Student: The target is a DUF29 family protein from Cyanobacteriota.

Its sequence is: MTQELVDLRRSIVEGRYTDALAIVDELEGMSRQAILRNIQAFVRILLIHLIKNQLEQQLSNSWAASIRNSIVEIKRLNLKDNKTSYYLDLDEWDSTLEDEFESAIRDASVEVLNGSYSEFQISEMVDREQVIMMARKLLRLTYSHTVKELPAIVSESLTQFPGGEDWKAGRKNSK

The starting nanobody is: QVQLQESGGGLVQAGGSLRLSCAASGNIVGLLKLGWYRQAPGKEREFVAAIWTSGTAKYADSVKGRFTISRDNAKNTVYLQMNSLKPEDTAVYYCASFGNIYWGQGTQVTVSS

A model of the two together, with the target as the first chain:
């Protein structure tokens, strides 16, 4: 980054404006890639907990918090500094969700169902299409709600997820 | 563990319909993905259809458009509606749990030409 800024300053000072514009484009590309890597990390956390939710048919305060926080952080990263546009638009999530899904399965397998199943067994049991659909439902909320509104809106949406009514009511997953 | 009990098999003429039922009980993982296999005499058991608790369904190509799998999560019961039956659909149909790899005792379906 600092070398690119040095080169940018030099190109402007020397009147090389086509070169300067090329450096600006390169800097924008580098910034975009850094943002997208951070988004991918939170997408992975989101998917891990949606997989756990599906396989155990329950929610906990901990899992709900992980899902809420991931959605909030995704919005913070995805909303550009102009506060009016996004790095990923609503219709651009499929490749990111697909890329992170296998890693999310492996990580979920450590804890889900008390770690009793291999990652290959977990992969066979998961309804991939349903998990991706639920992730997209939550990601859609980031385009219609502010960062301040999102926690409450995500919690309300989660009441319709597996075990969500029991979680809302404070009922434990074991009697 | 998972317990599976099939019912609804029988004799039907080609072009006819049958509905199979499978009453299931057991742990969460054993009930997440349920479905049907079938085995004709002298042939390997083959996949027919599966359904997750979410309602997502998958079918073997040989039955798409003719068979419909559904489930009632309150009763833990899975249904296979078989329409436009053909003699090659003749088999023992087994309810299956994919998470615990269990099969029921099977129910005979015979399609006469």

Tutor: All the structures and binding changes we discuss come from computer predictions, with no laboratory measurement behind them.

Student: Numbering sequentially along each chain, what does G99L in the nanobody's CDR3 do?

Tutor: This design is predicted to bind more tightly. Gly99 only grazes the target's Met125, whereas leucine packs against both Met125 and Tyr117. Elsewhere in the binder, Lys33 gains contact with Met125, while Val29 loses its packing on both of those target residues. A nonpolar side chain probably covers this hydrophobic patch in a way glycine cannot. The design becomes the template, on which further substitutions are made.

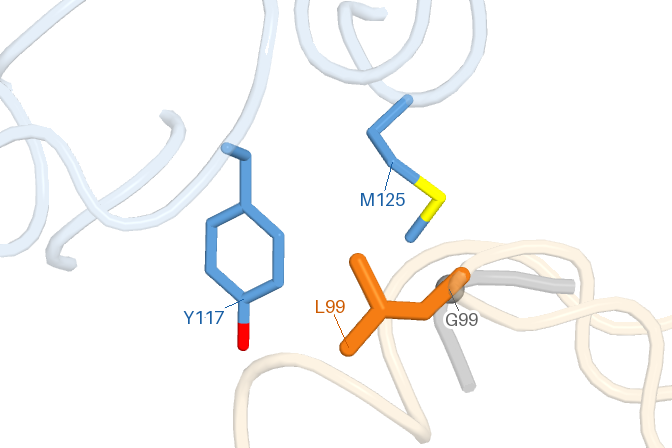
G99L is shown with the target's Tyr117 and Met125, with the old side chain gray, the new one orange and target residues blue, as in every close-up. In every panel, a dashed line is a polar contact in that particular model; the discussion ignores those that don't recur across predictions.

Student: What about L32F, in CDR1?

Tutor: Predicted binding is weaker. Leu32 rests against the target's Leu55 and Gln57. Phenylalanine keeps Leu55 but trades Gln57 for Gln54, and the binder's Lys33 comes off the target's Met125. Both side chains are hydrophobic, so shape is the likelier problem: a flat ring may fit less well than branched leucine. Leu32 stays.

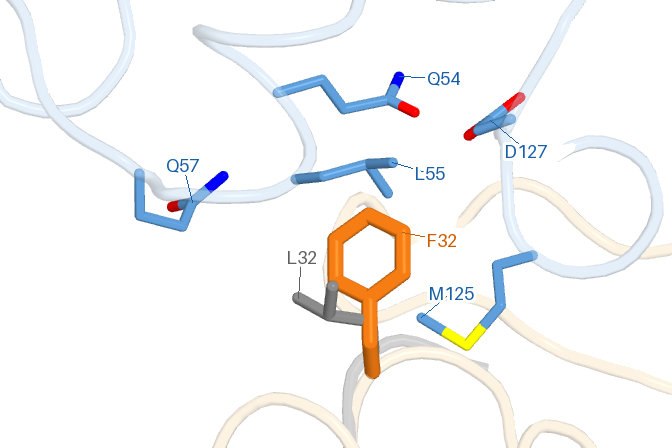
L32F is shown with the target's Gln54, Leu55, Gln57, Met125 and Asp127.

Student: How does F98Y in CDR3 fare?

Tutor: It is predicted to bind far more weakly. Phe98 has only a glancing contact with the target's Glu124 and Met125, and the tyrosine design cannot be placed reliably on the target, so there are no new contacts to read. The added hydroxyl may lack room or a hydrogen-bonding partner, but that is a guess. The template keeps Phe98.

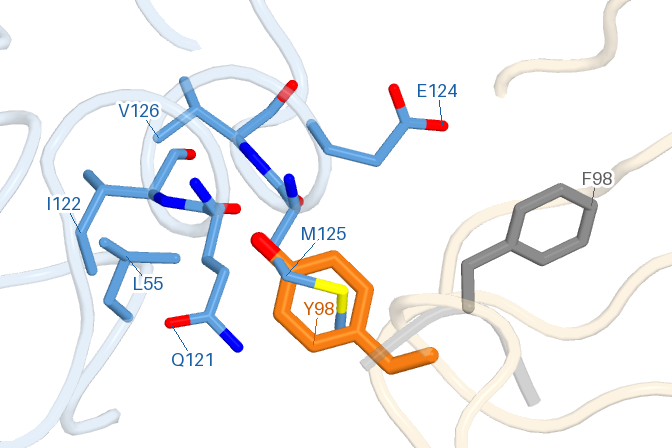
F98Y is laid onto the template's pose, with the target's Leu55, Gln121, Ile122, Glu124, Met125 and Val126.

Student: And K33R, in CDR1?

Tutor: Much weaker binding is predicted. Lys33 forms a salt bridge with the target's Glu124, hydrogen-bonds to that residue's backbone and packs against Met125. With arginine, no dependable arrangement of the complex emerges. Positive charge alone is therefore not enough, and arginine's broad guanidinium group perhaps cannot sit where lysine's compact tip does. Lysine stays.

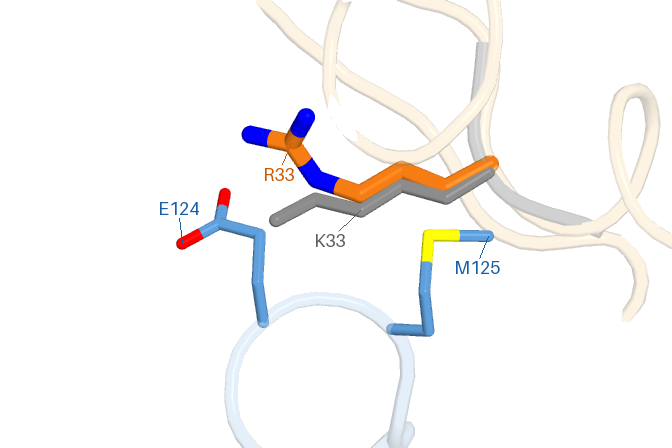
K33R is laid onto the template's pose, with the target's Glu124 and Met125.

Student: What happens with L99E?

Tutor: The design is expected to bind far more weakly. Like leucine, glutamate packs against the target's Tyr117 and Met125, and it even adds a hydrogen bond to Tyr117, though the binder's Lys33 loses contact with Met125. One hydrogen bond probably cannot repay the cost of pulling a charged group out of water onto a hydrophobic patch, especially with the target's acidic Glu124 nearby. Leu99 remains.

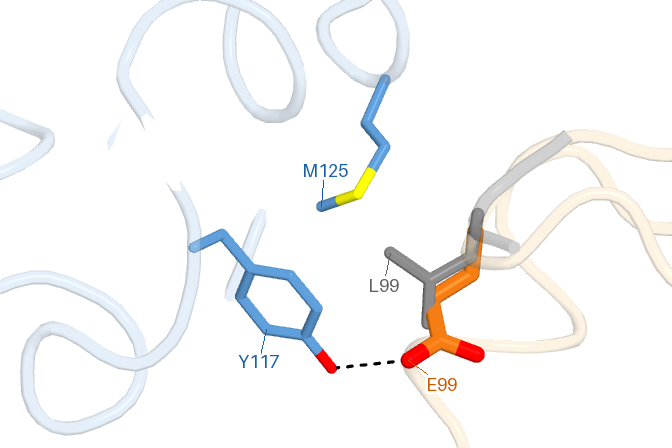
L99E is shown with the target's Tyr117 and Met125.

Student: What does L32Y do?

Tutor: It weakens predicted binding sharply. Tyrosine hydrogen-bonds to the target's Gln54 and packs against Gln54, Leu55 and Met125. As with phenylalanine, though, leucine's contact with Gln57 disappears, along with the packing of the binder's Lys33 on Met125. That shared pattern suggests a ring here disturbs the neighbouring fit, whatever contacts it adds. We keep leucine.

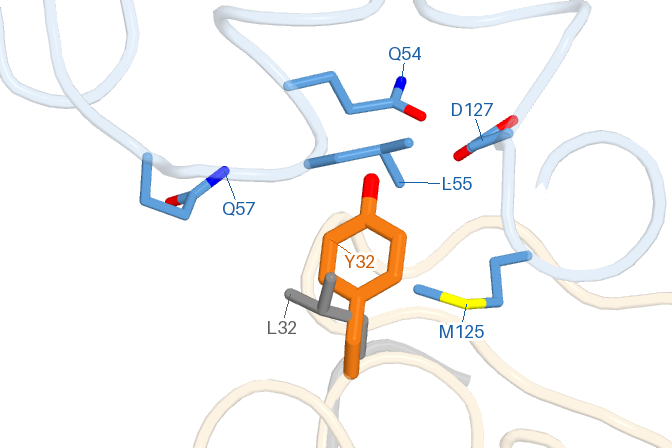
L32Y is shown with the target's Gln54, Leu55, Gln57, Met125 and Asp127.

Student: How about L32F and F98Y together?

Tutor: The pair is predicted to bind much more weakly. The template has Leu32 on the target's Leu55 and Gln57, and Phe98 brushing Glu124 and Met125, but this design's position on the target is too uncertain for comparison. Each substitution is unfavorable alone, and neither rescues the other. The template is unchanged.

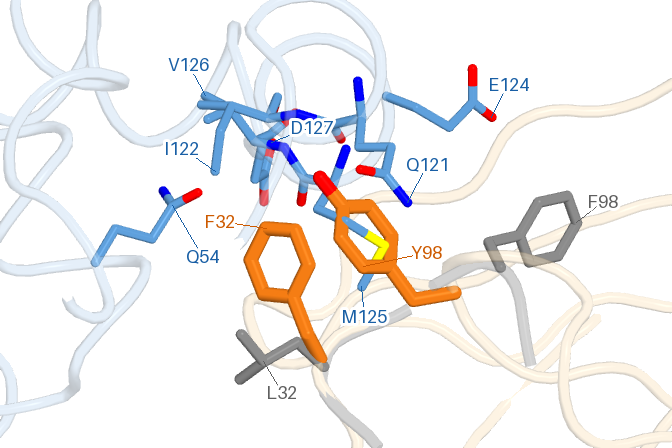
L32F and F98Y are laid onto the template's pose, with the target's Gln54, Gln121, Ile122, Glu124, Met125, Val126 and Asp127.

Student: What comes of W52F with T53L, both in CDR2?

Tutor: Together they are predicted to bind more tightly. Trp52 packs against the target's Val126 and Asp127 and hydrogen-bonds to the backbone of Met125. Phenylalanine has no ring NH to make that bond, but it preserves the packing. Thr53 has no consistent contact, whereas leucine reaches the target's Gln57. The added packing may offset the lost bond, or the smaller ring may fit better; neither substitution is tested alone, so we cannot assign the credit. Both enter the template.

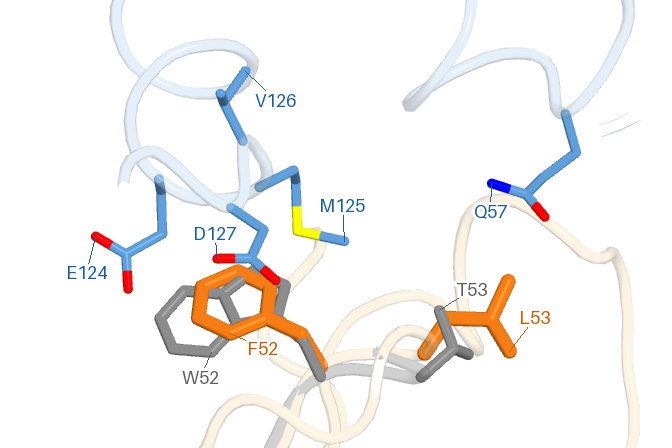
W52F and T53L are shown with the target's Gln57, Glu124, Met125, Val126 and Asp127.

Student: What is the effect of I28R, in CDR1?

Tutor: Tighter binding is predicted. Ile28 makes no lasting contact with the target, while arginine hydrogen-bonds to the backbone of the target's Leu55. Its long side chain can deliver a donor to a backbone carbonyl, and its charge plausibly suits the neighbouring Glu56. Arg28 is carried forward.

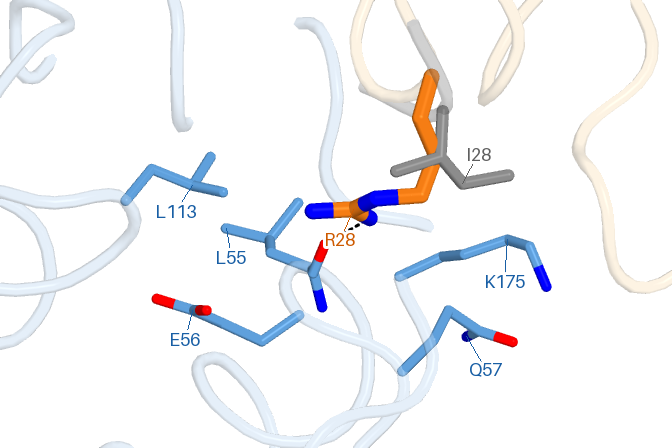
I28R is shown with the target's Leu55, Glu56, Gln57, Leu113 and Lys175.

Student: And T56K, in CDR2?

Tutor: This one is predicted to bind far more weakly. Thr56 hydrogen-bonds to the target's Asp127 and packs against Asp127 and Glu129, while the lysine design yields no trustworthy model of the complex. Although a positive charge might seem to suit two acidic residues, the site probably needs the short-range hydrogen bond of threonine's hydroxyl. Threonine stays.

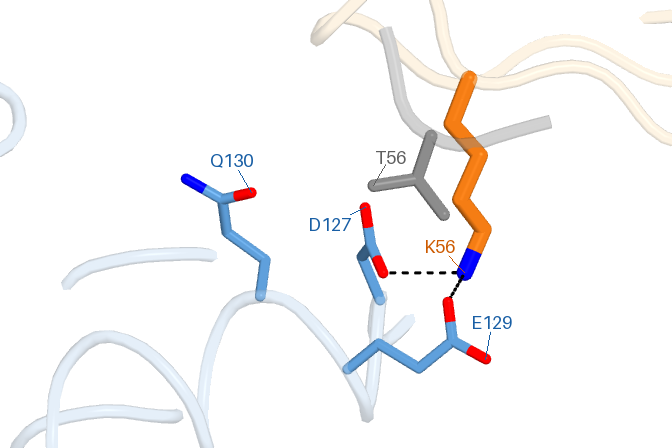
T56K is shown with the target's Asp127, Glu129 and Gln130.

Student: How does L99W compare with the template?

Tutor: Its predicted binding is much weaker. Tryptophan keeps leucine's contacts with the target's Tyr117 and Met125 and adds Gln121. However, the binder's Leu32 loses its packing on the target's Leu55, and the binder's Asn100 loses a hydrogen bond to Gln121. The bulky ring may prop the surfaces apart elsewhere, so Leu99 is retained.

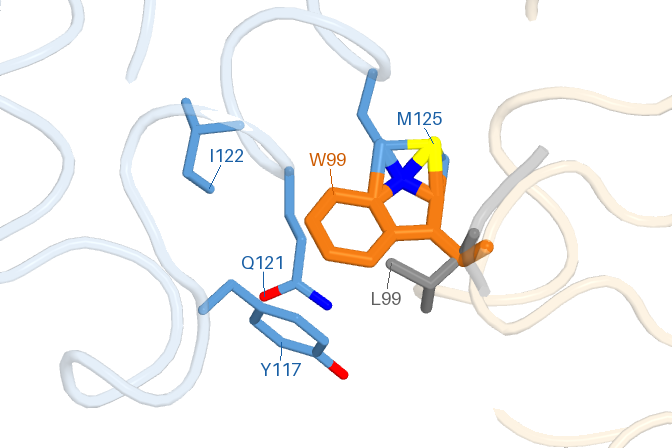
L99W is shown with the target's Tyr117, Gln121, Ile122 and Met125.

Student: What about K33L?

Tutor: The design is expected to bind far more weakly. Leucine can form neither lysine's salt bridge with the target's Glu124 nor its hydrogen bond to that backbone, and the prediction settles on no reliable binding mode. Taken with K33R, this suggests the site needs lysine's particular combination of reach, slimness and an amino tip. Lys33 stays.

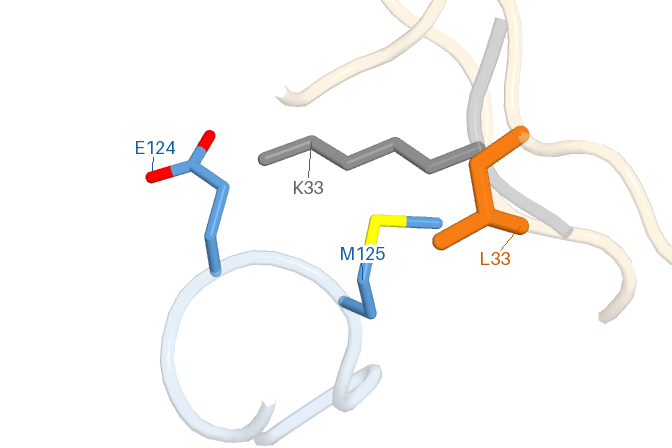
K33L is laid onto the template's pose, with the target's Glu124 and Met125.

Student: What does F98E give?

Tutor: It is predicted to bind more weakly. Phenylalanine's light touch on the target's Glu124 and Met125 gives way to no consistent contact. The binder's Arg28 gains a salt bridge with the target's Glu56, and its Leu99 reaches Gln121, while its Asn100 loses the hydrogen bond to Gln121. These mixed changes do not explain the result, though repulsion from Glu124 may contribute. The template keeps Phe98.

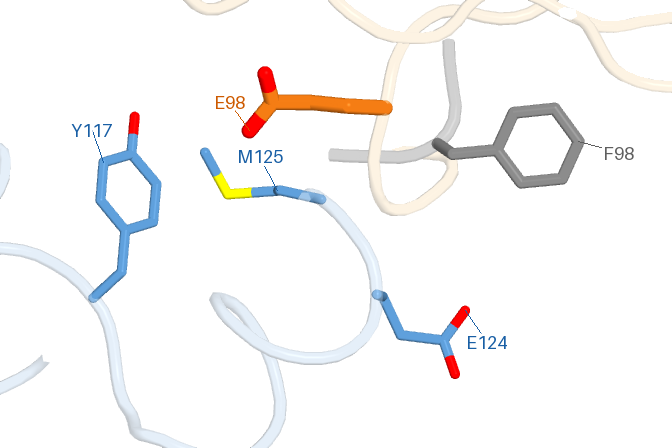
F98E is shown with the target's Tyr117, Glu124 and Met125.

Student: And L99V?

Tutor: Here the prediction is weaker binding. Valine still packs against the target's Met125 but no longer reaches Tyr117. Again the binder's Arg28 gains the Glu56 salt bridge and its Asn100 loses the Gln121 hydrogen bond. Valine seems too short to span the patch, so we keep leucine.

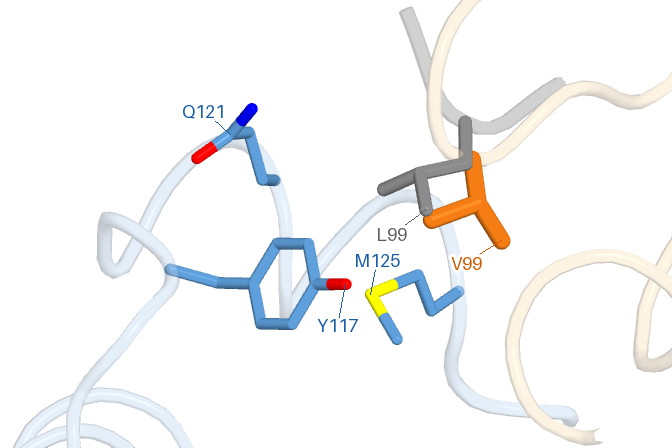
L99V is shown with the target's Tyr117, Gln121 and Met125.

Student: What happens with N27A, in CDR1?

Tutor: Predicted binding falls steeply. Asn27 only skims the target's Tyr117, yet the alanine design has no dependable placement on the target. So faint a contact does not explain this. Asparagine may help shape the CDR1 loop, though that is speculation. Asn27 stays.

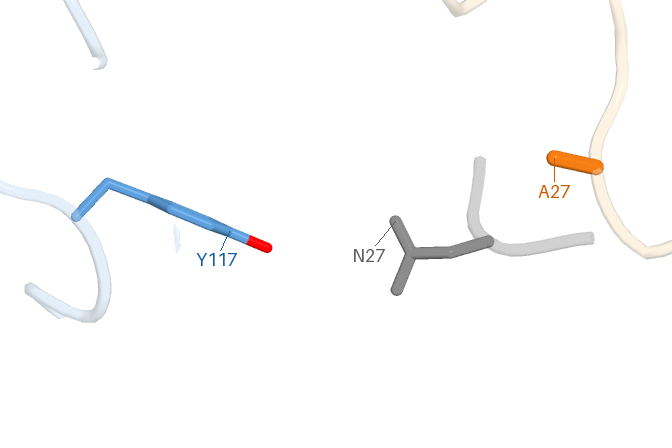
N27A is laid onto the template's pose, with the target's Tyr117.

Student: How does F98V fare?

Tutor: It is predicted to bind more tightly. Where phenylalanine merely brushes the target's Glu124 and Met125, valine packs against Met125, and the binder's Leu99 gains contact with Gln121. The gain comes although the binder's Lys33 loses its salt bridge with Glu124 and its Asn100 loses the hydrogen bond to Gln121. Given the tyrosine and glutamate results, a compact nonpolar side chain seems to let CDR3 settle best against the methionine. Val98 joins the template.

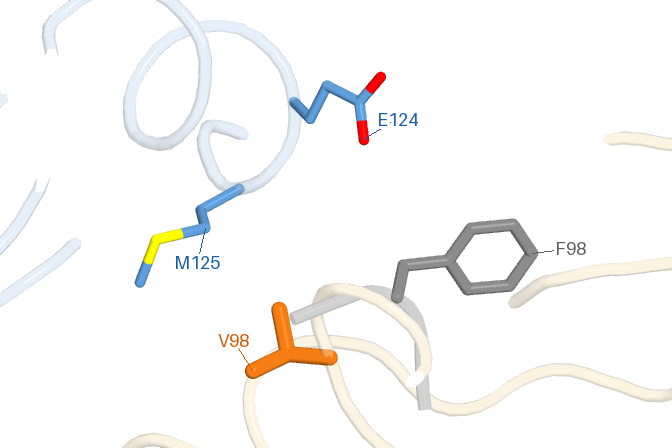
F98V is shown with the target's Glu124 and Met125.

Student: Which design is best overall?

Tutor: That last one, which carries I28R, W52F, T53L, F98V and G99L. It is predicted to bind far more tightly than the starting nanobody, and its interface is modelled with confidence.

Its sequence is: QVQLQESGGGLVQAGGSLRLSCAASGNRVGLLKLGWYRQAPGKEREFVAAIFLSGTAKYADSVKGRFTISRDNAKNTVYLQMNSLKPEDTAVYYCASVLNIYWGQGTQVTVSS

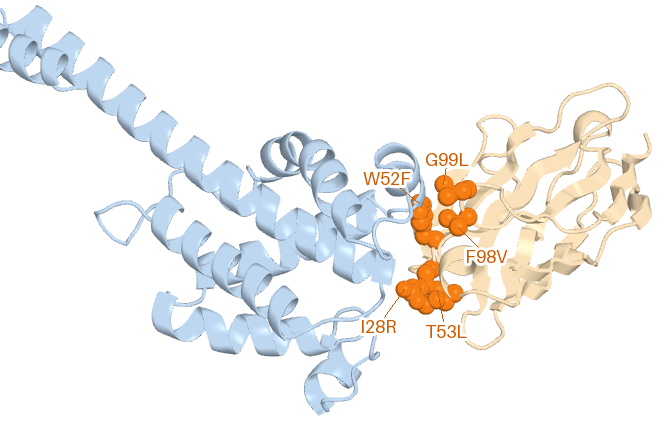
The final complex is shown with the target pale blue, the binder pale orange and the side chains that differ from the start as orange spheres.

Student: So what does this target want from a binder?

Tutor: The predictions favor well-fitted aliphatic side chains around the target's Tyr117 and Met125. The binder's Val98 packs on Met125, its Leu99 spans Tyr117, Gln121 and Met125, and its Val29 meets Leu113 and Tyr117. The target's Leu55 to Gln57 stretch takes the binder's Leu32 against Leu55, Leu53 against Gln57, and Arg28, which in the final design hydrogen-bonds to the backbones of Leu55 and Glu56 and forms a salt bridge with Glu56.

Along the target's acidic stretch, they favor precisely placed donors. The binder's Lys33 retains its hydrogen bond to the Glu124 backbone even without the salt bridge, and its Ser54 and Thr56 hydrogen-bond to Asp127, while Phe52 packs against Val126 and Asp127.

In the binder, they disfavor aromatic rings at 32, tyrosine at 98, glutamate at 98 or 99, and a side chain as short as valine or as bulky as tryptophan at 99. They also argue for leaving Asn27, Lys33 and Thr56 alone. Added charge or extra contacts tend to be favored only when the side chain also fits its site.